# Side-chain mutations at a nanobody interface with an LprI domain-containing protein

The target was a lysozyme inhibitor LprI N-terminal domain-containing protein from Methylobacteriaceae, possibly a single domain of it.

Target sequence: MQTNRLAETEAVLARTDQAWRSEMTRLYGPDGVLRFGYSQEGRGADGTPVRRAYEARRHAVALWRHERRVEA

Starting nanobody (VHH) sequence: QLQLVESGGGLVQPGGSLRLSCEASGFTVSDYFMYWYRQAPGKQRELVAFINSASLIKYADSVKGRFTISRDNAKNTVYLQMNSLRPEDTAIYYCAKEDIDGDDIRIYWGKGTPVTVSS

The two are predicted to dock like this:
Amino acid sequence: MQTNRLAETEAVLARTDQAWRSEMTRLYGPDGVLRFGYSQEGRGADGTPVRRAYEARRHAVALWRHERRVEA
Amino acid sequence: QLQLVESGGGLVQPGGSLRLSCEASGFTVSDYFMYWYRQAPGKQRELVAFINSASLIKYADSVKGRFTISRDNAKNTVYLQMNSLRPEDTAIYYCAKEDIDGDDIRIYWGKGTPVTVSS
């Protein structure tokens, strides 16, 4: 059961990463993540699809890092 | 404290190969999205590849099949193996680390390593 948690977090991370990059590309074009991903636009305004995608991805990164450290 | 040191760039003929290295200190590369970007003179910086885990690796379409990103966790180093190089691959290549802690998201750039592909 413990090893399944890391694999689950990796799968969620992959899905949330793709979703966030897709939203940035939809709004800002093919280089949206490079140009705007690491600033206010990459976090998104309250109640927007970018904000939801950012929050889901941030949470997925945190859980994935946690599971990696538990297994190390 | 945090440091990214790229190496391995140089002058190479079309069809040749180079391996770029990005040695990191102050953090563990396997905990983060790690990137290779490039910027040709007069152009915008563009994504080449990224790696987060063995199952999450992505390439720009222009380099698929020719470039391979990898890492060596024991050396805390990310690599970019570049094969079948073309003049269009001429650029400064940057290693980058994504940092997403708290309510913020940031990217940290290395100083870059120049690659020139010319006939």
């Amino acid at each position: 059961m413990q090893t399944n948690r890391l694999a689950e977090t990796e799968a969620v991370l992959a899905r949330t990463d793709q979703a966030w990059r897709s939203e940035m590309t939809r709004l800002y074009g093919p280089d949206g993540v490079l140009r705007f991903g690491y600033s206010q636009e990459g976090r998104g305004a309250d109640g927007t699809p970018v904000r939801r995608a950012y929050e889901a991805r941030r949470h997925a990164v945190a859980l994935w890092r946690h599971e990696r450290r538990v297994e190390a | 404290q945090l440091q990214l040191v790229e190496s391995g760039g140089g002058l190479v003929q079309p069809g040749g190969s180079l391996r770029l290295s990005c040695e990191a200190s102050g953090f563990t590369v396997s905990d983060y999205f790690m990137y290779w970007y490039r910027q040709a003179p007069g152009k915008q910086r563009e994504l080449v590849a990224f790696i987060n885990s063995a199952s999450l690796i992505k390439y720009a379409d222009s380099v698929k099949g020719r470039f391979t990103i990898s890492r060596d966790n024991a050396k805390n180093t990310v690599y970019l193996q570049m094969n079948s190089l073309r003049p269009e691959d001429t650029a400064i290549y940057y290693c980058a680390k994504e940092d997403i802690d708290g309510d913020d998201i940031r990217i940290y750039w290395g100083k870059g390593t120049p690659v020139t592909v010319s006939s």

All structures and binding effects described here were computed, and experiments would be needed to confirm them. Residues were numbered sequentially along each chain, without an antibody numbering scheme.

The site was largely helical and rich in arginine. Binder D31, E98, D101 and D103 formed salt bridges with target R68, R57, R65 and R58, respectively. Binder I100, I105 and I107, in the CDR3 loop, covered a surface that included target W20, Y38, Y54 and V61. CDR1 reached target L13, D17 and R21, CDR2 rested against target A14 and W64, and framework residues Y37 and W109 met target L34.

Each variant carried one mutation and was compared with the template, meaning the best design up to that point.

## CDR2 and CDR1 along the target helices

Mutation of S to T at position 55 was predicted to be beneficial. This CDR2 serine had no persistent contact with the target, whereas threonine formed a hydrogen bond to target E10. Threonine keeps the hydroxyl and adds a methyl branch, which may have held that hydroxyl toward the carboxylate. Contacts also shifted elsewhere: the hydrogen bond to target Y38 passed from binder Y35 to Y37, and binder D101 gained a backbone hydrogen bond with target R58. The variant became the template.

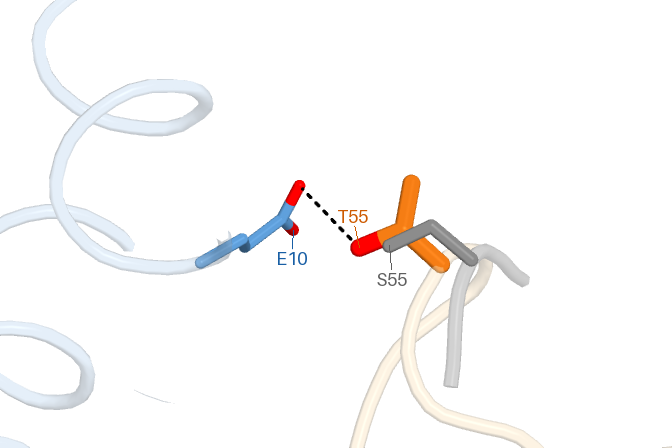
S to T at position 55 beside target E10, with the old side chain in gray, the new one in orange and the target residue in blue. Throughout, dashed lines are the polar contacts of just the one model drawn; the description keeps to bonds found in a majority of the models.

Changing Y to Q at position 32, in CDR1, was predicted to destabilize the complex strongly. The tyrosine had lain against target R65, and glutamine formed a hydrogen bond to it instead. An aromatic ring offers arginine a broad, flat surface, for which a flexible amide was probably a poor substitute. Some contacts gained with T55 also disappeared, including the hydrogen bond from binder Y37 to target Y38. Y32 was retained.

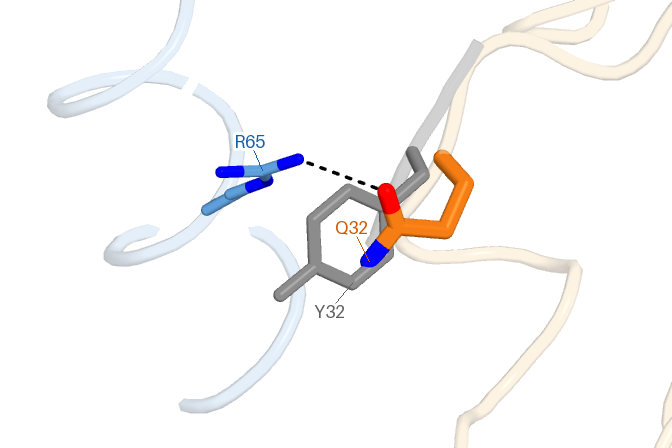
Y to Q at position 32, shown with target R65.

The variant with Y to I at position 35 was predicted to be deleterious. This CDR1 tyrosine had both rested on target R21 and hydrogen-bonded to it, while isoleucine only grazed target Y38. Shorter and without a hydroxyl, it apparently could not engage the arginine, and new contacts between binder E98 and target Y38 did not compensate.

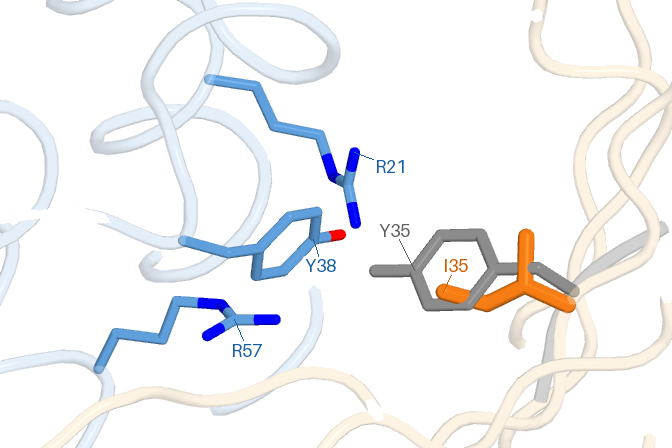
Y to I at position 35, with target R21, Y38 and R57.

A large destabilization was predicted for Y to P at position 35. The variant could not be placed reliably on the target, so what replaced the contacts with target R21 was unknown. Proline removes the aromatic ring and the backbone amide hydrogen, and it may have distorted the local strand. The template kept Y35.

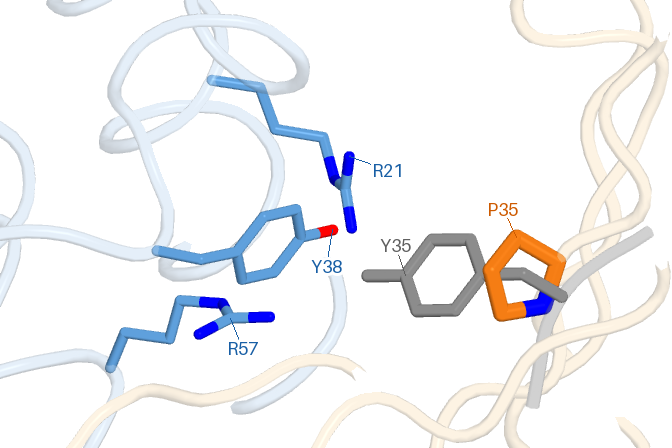
Y to P at position 35, with target R21, Y38 and R57.

## CDR3 and CDR1 near the target arginines

Mutation of D to Y at position 104, in CDR3, was predicted to stabilize the complex. The aspartate had touched target S39 and formed a salt bridge with target R43. Tyrosine gave up that bridge and spread across target Y38, S39 and Q40. Covering this stretch with a ring was apparently worth more than the ion pair, whose partners must shed water to meet. Y104 joined T55 in the template.

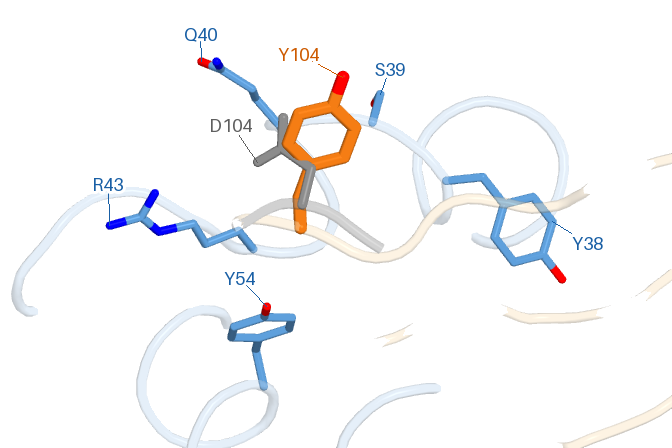
D to Y at position 104, with target Y38, S39, Q40, R43 and Y54.

Changing S to V at position 30, in CDR1, was predicted to be neutral. A backbone hydrogen bond with target R68 gave way to valine packing against the same arginine, and binder Y104 gained contact with target R43. The exchange seemed roughly even, and the template was unchanged.

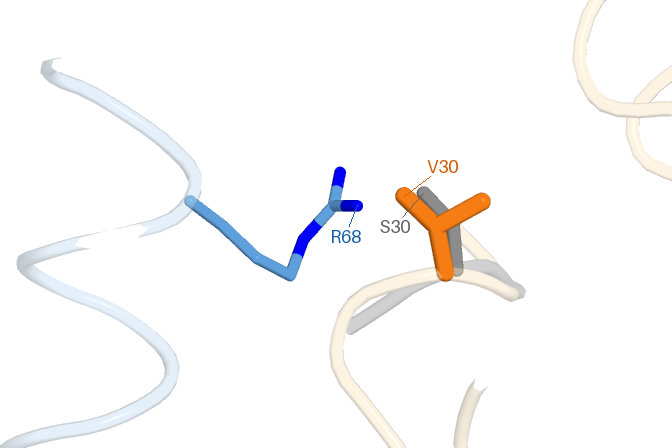
S to V at position 30 beside target R68.

Little change in stability was predicted for D to E at position 101. Either acid at this CDR3 position formed a salt bridge with target R65, suggesting that the flexible arginine accommodated the extra methylene. A new contact between binder S53 and target E10 brought no evident advantage, and D101 was kept.

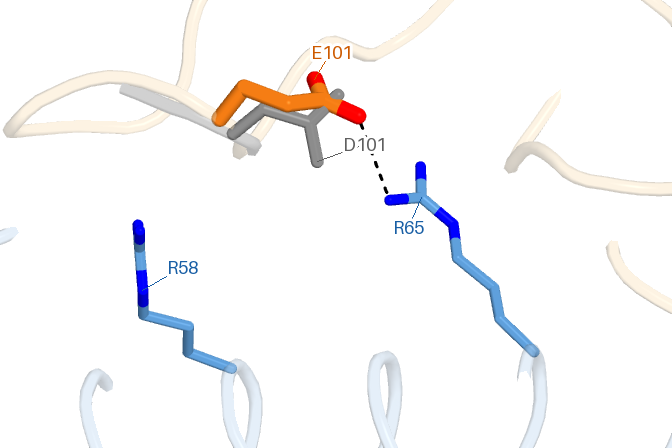
D to E at position 101, with target R58 and R65.

The neighboring mutation, G to I at position 102, was predicted to be deleterious. Glycine had made a backbone hydrogen bond with target R58, whereas isoleucine only leaned against that residue. Binder D101 lost its salt bridge with target R65, binder Y104 lost contact with target Q40, and backbone hydrogen bonds to target Y54 were redistributed. Glycine permits backbone angles that branched residues resist, so isoleucine probably reshaped the loop. G102 stayed.

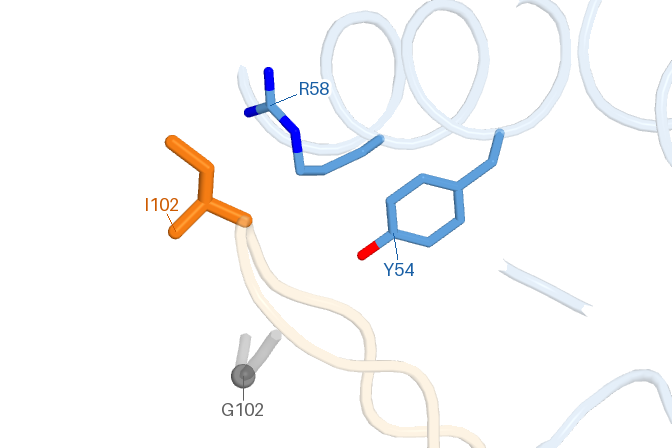
G to I at position 102 with target Y54 and R58, the old binder superimposed on the new pose.

## CDR2 and the base of CDR3

Mutation of T to K at position 55 was predicted to destabilize the complex. Lysine replaced the hydrogen bond to target E10 with a salt bridge. Although the charges were complementary, the cost of immobilizing and partly desolvating a long side chain may have exceeded the return.

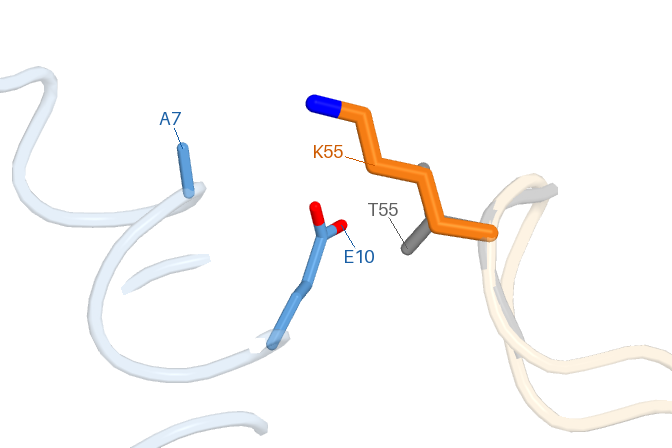
T to K at position 55, with target A7 and E10.

For T to N at position 55, the predicted effect was strongly deleterious. Asparagine lost the hydrogen bond to target E10 and found no lasting partner. Farther away, binder Y104 lost contact with target Q40, while binder I100 gained contact with target Y54. A small polar group was evidently insufficient without suitable geometry, though the contacts did not fully explain the size of the effect. T55 remained.

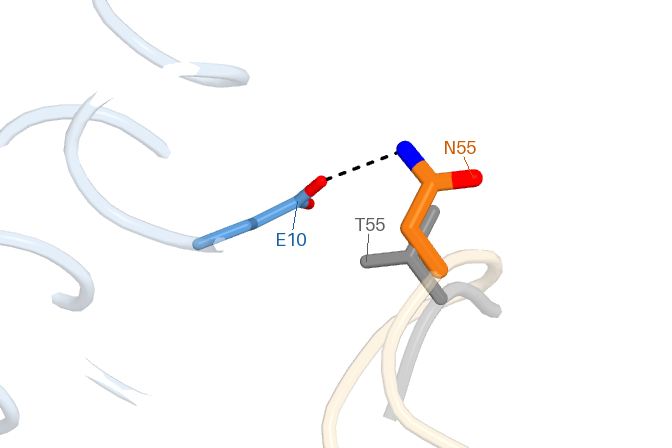
T to N at position 55 beside target E10.

Changing S to Y at position 53, in CDR2, was predicted to be deleterious. Serine had touched target W64, and tyrosine extended the contact to target E10 and R68. However, binder D31 lost a salt bridge it had made with target R69 in the template. The bulky ring may have disturbed the neighboring charged residues at a cost greater than the added surface repaid, and it was not retained.

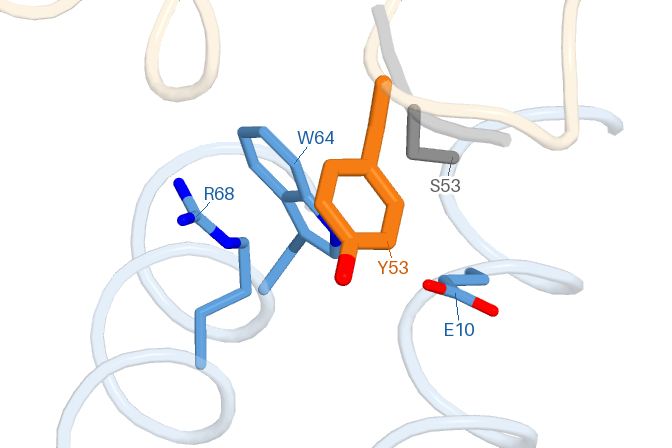
S to Y at position 53, with target E10, W64 and R68.

Mutation of E to T at position 98 was predicted to destabilize the complex severely. The glutamate, at the base of CDR3, had formed a salt bridge with target R57. No reliable bound arrangement emerged for the variant, so its contacts could not be assessed. Threonine lacks both the charge and the reach of glutamate, making loss of that bridge a plausible cause. E98 was kept.

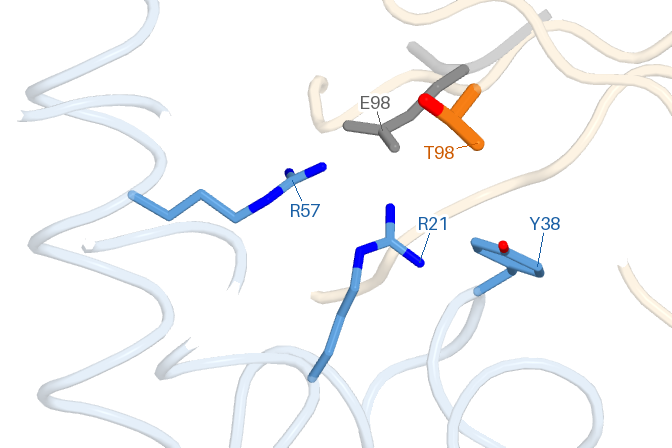
E to T at position 98 with target R21, Y38 and R57, the variant superimposed on the template pose.

A beneficial effect was predicted for N to L at position 52, in CDR2. Asparagine had rested against target W64, and leucine kept that contact while also reaching target L13, which binder F33 no longer touched. Leucine is close to asparagine in size but has no amide to desolvate, so it probably suited these nonpolar neighbors better. L52 was carried forward with T55 and Y104.

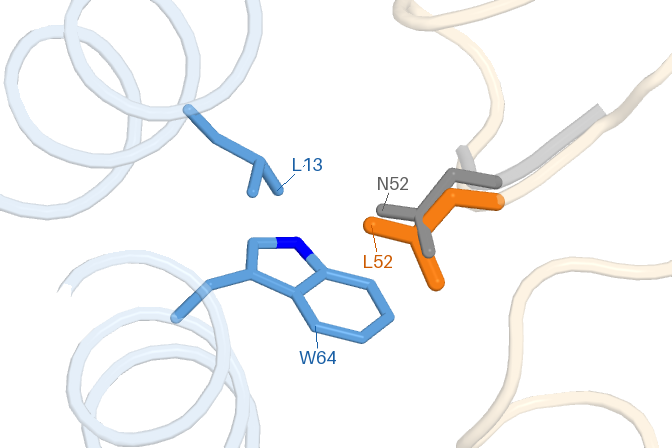
N to L at position 52, with target L13 and W64.

On this template, T to Y at position 55 was predicted to be neutral. Tyrosine lay against target E10 in place of the threonine hydrogen bond. That bond therefore appeared replaceable, with ring packing able to compensate where the lysine salt bridge had not. T55 stayed in the template.

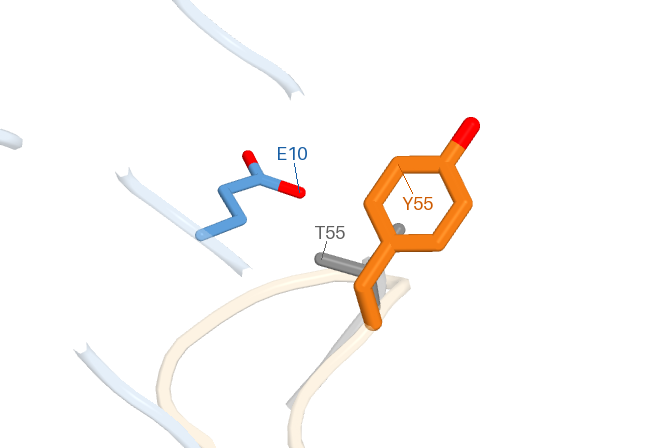
T to Y at position 55 beside target E10.

Changing S to T at position 53 left the predicted stability about the same. Threonine preserved the contact with target W64 and also touched target E10. Together with the tyrosine variant, this suggested room for a methyl group but not for a large ring, although the templates differed. S53 was retained.

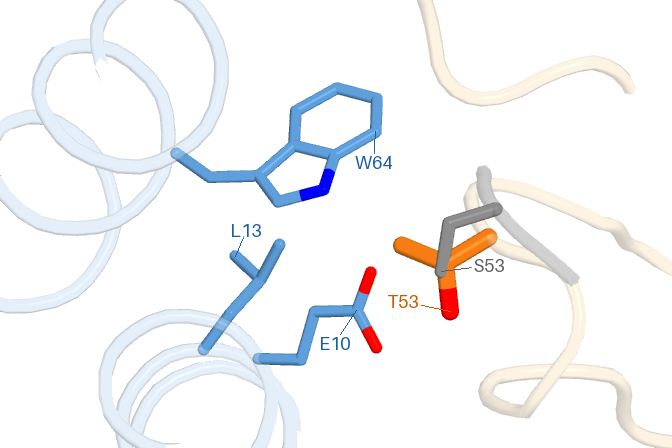
S to T at position 53, with target E10, L13 and W64.

## The surfaces around target Y38 and R68

Mutation of I to D at position 105, in CDR3, was predicted to be deleterious. Isoleucine had nestled among target W20, Y38 and Y54. Aspartate still touched the tyrosines and formed salt bridges with target R57 and R58, but no longer reached the tryptophan. Among other rearrangements, binder D101 and D103 lost backbone hydrogen bonds with target R58 and R43, respectively. Placing a carboxylate among aromatic rings probably cost more than the ion pairs recovered, and I105 was kept.

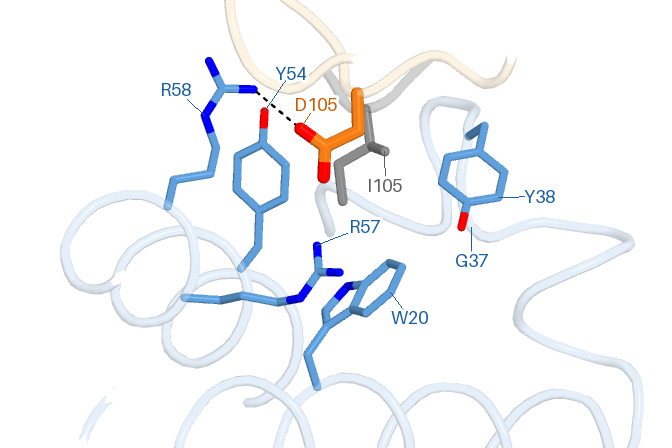
I to D at position 105, with target W20, G37, Y38, Y54, R57 and R58.

The variant with Y to W at position 104 was predicted to be neutral. In the template, tyrosine contacted target Y38, S39, Q40 and R43, and tryptophan kept all of these except Y38. Either aromatic side chain seemed able to cover this stretch, with no benefit from the larger ring. Y104 remained.

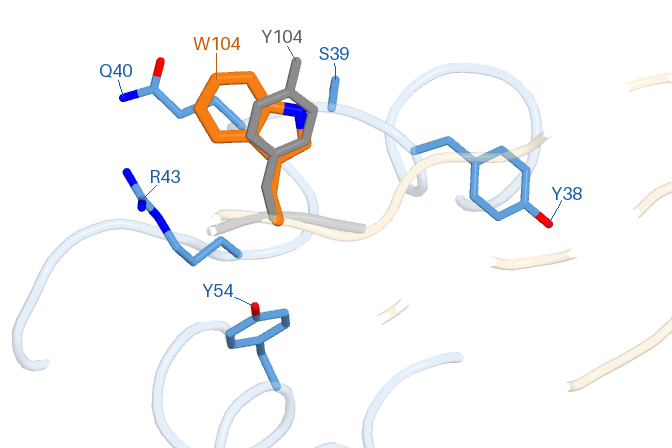
Y to W at position 104, with target Y38, S39, Q40, R43 and Y54.

No appreciable change was predicted for D to S at position 31, in CDR1. Serine gave up salt bridges with target R68 and R69, but hydrogen-bonded to R68 and preserved the backbone hydrogen bond with target R65. The charge therefore seemed to add little beyond what a small polar residue could supply. The template kept D31.

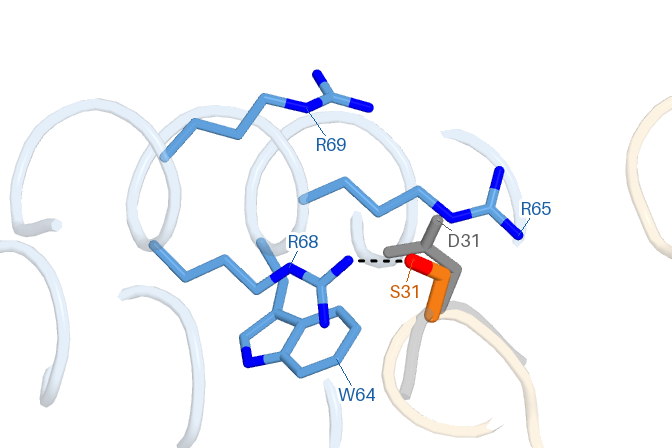
D to S at position 31, with target W64, R65, R68 and R69.

Changing I to T at position 107, in CDR3, was predicted to destabilize the complex markedly. Both side chains lay against target Y38, so the contacts alone did not explain the result. The smaller, more polar threonine may have covered the ring less effectively. I107 was retained.

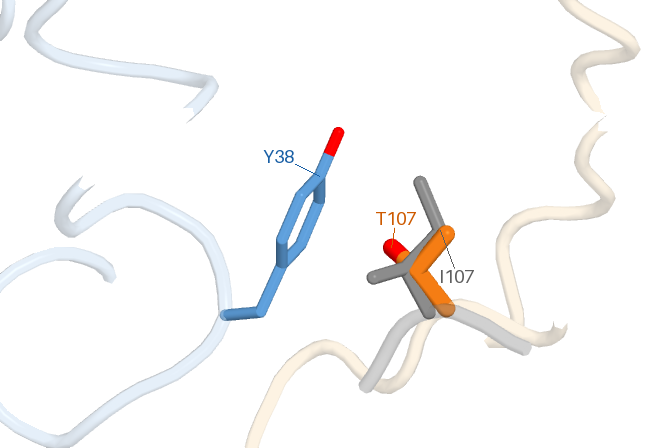
I to T at position 107 beside target Y38.

## The interface as a whole

The best design combined N to L at position 52, S to T at position 55 and D to Y at position 104. It was predicted to form a far more stable complex than the starting nanobody, and its interface was modelled with confidence.

Final sequence: QLQLVESGGGLVQPGGSLRLSCEASGFTVSDYFMYWYRQAPGKQRELVAFILSATLIKYADSVKGRFTISRDNAKNTVYLQMNSLRPEDTAIYYCAKEDIDGDYIRIYWGKGTPVTVSS

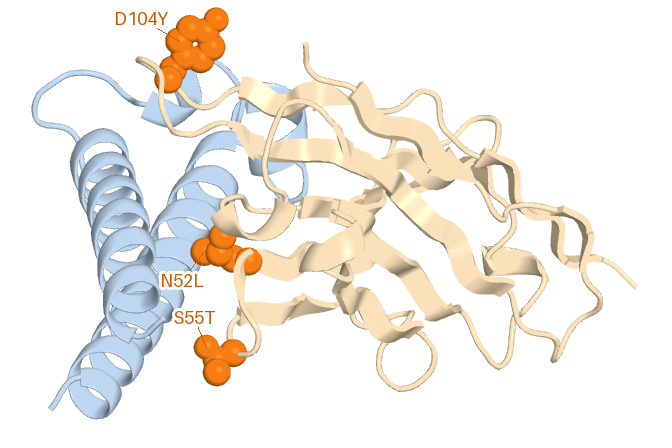
The whole final complex, with the target in pale blue, the binder in pale orange and the side chains that differ from the start as orange spheres.

The predictions favored nonpolar or aromatic coverage of the surfaces between the target's charges. On the binder, this meant leucine at 52 against target L13 and W64, tyrosine or tryptophan at 104 over target S39 and Q40, and isoleucines at 105 and 107 around target Y38. They also favored tyrosine at 35, facing target R21, and at 32, even though the latter had no persistent target contact in the final model.

Among the polar positions of the binder, the predictions favored glutamate at 98 opposite target R57 and threonine at 55 beside target E10, where tyrosine served about equally. Glycine was preferred at 102 and a small side chain at 53. Either acid suited position 101, while positions 30 and 31 tolerated valine and serine, respectively.

The changes to avoid, according to the predictions, were removing the ring at 32 or 35, removing the acid at 98, adding bulk at 53 or 102, placing lysine or asparagine at 55, and introducing polarity at 105 or 107. Despite the many charges on this target, new salt bridges at 55 and 105 accompanied weaker predicted binding, and the predictions favored side chains that matched the local shape and nonpolar surface.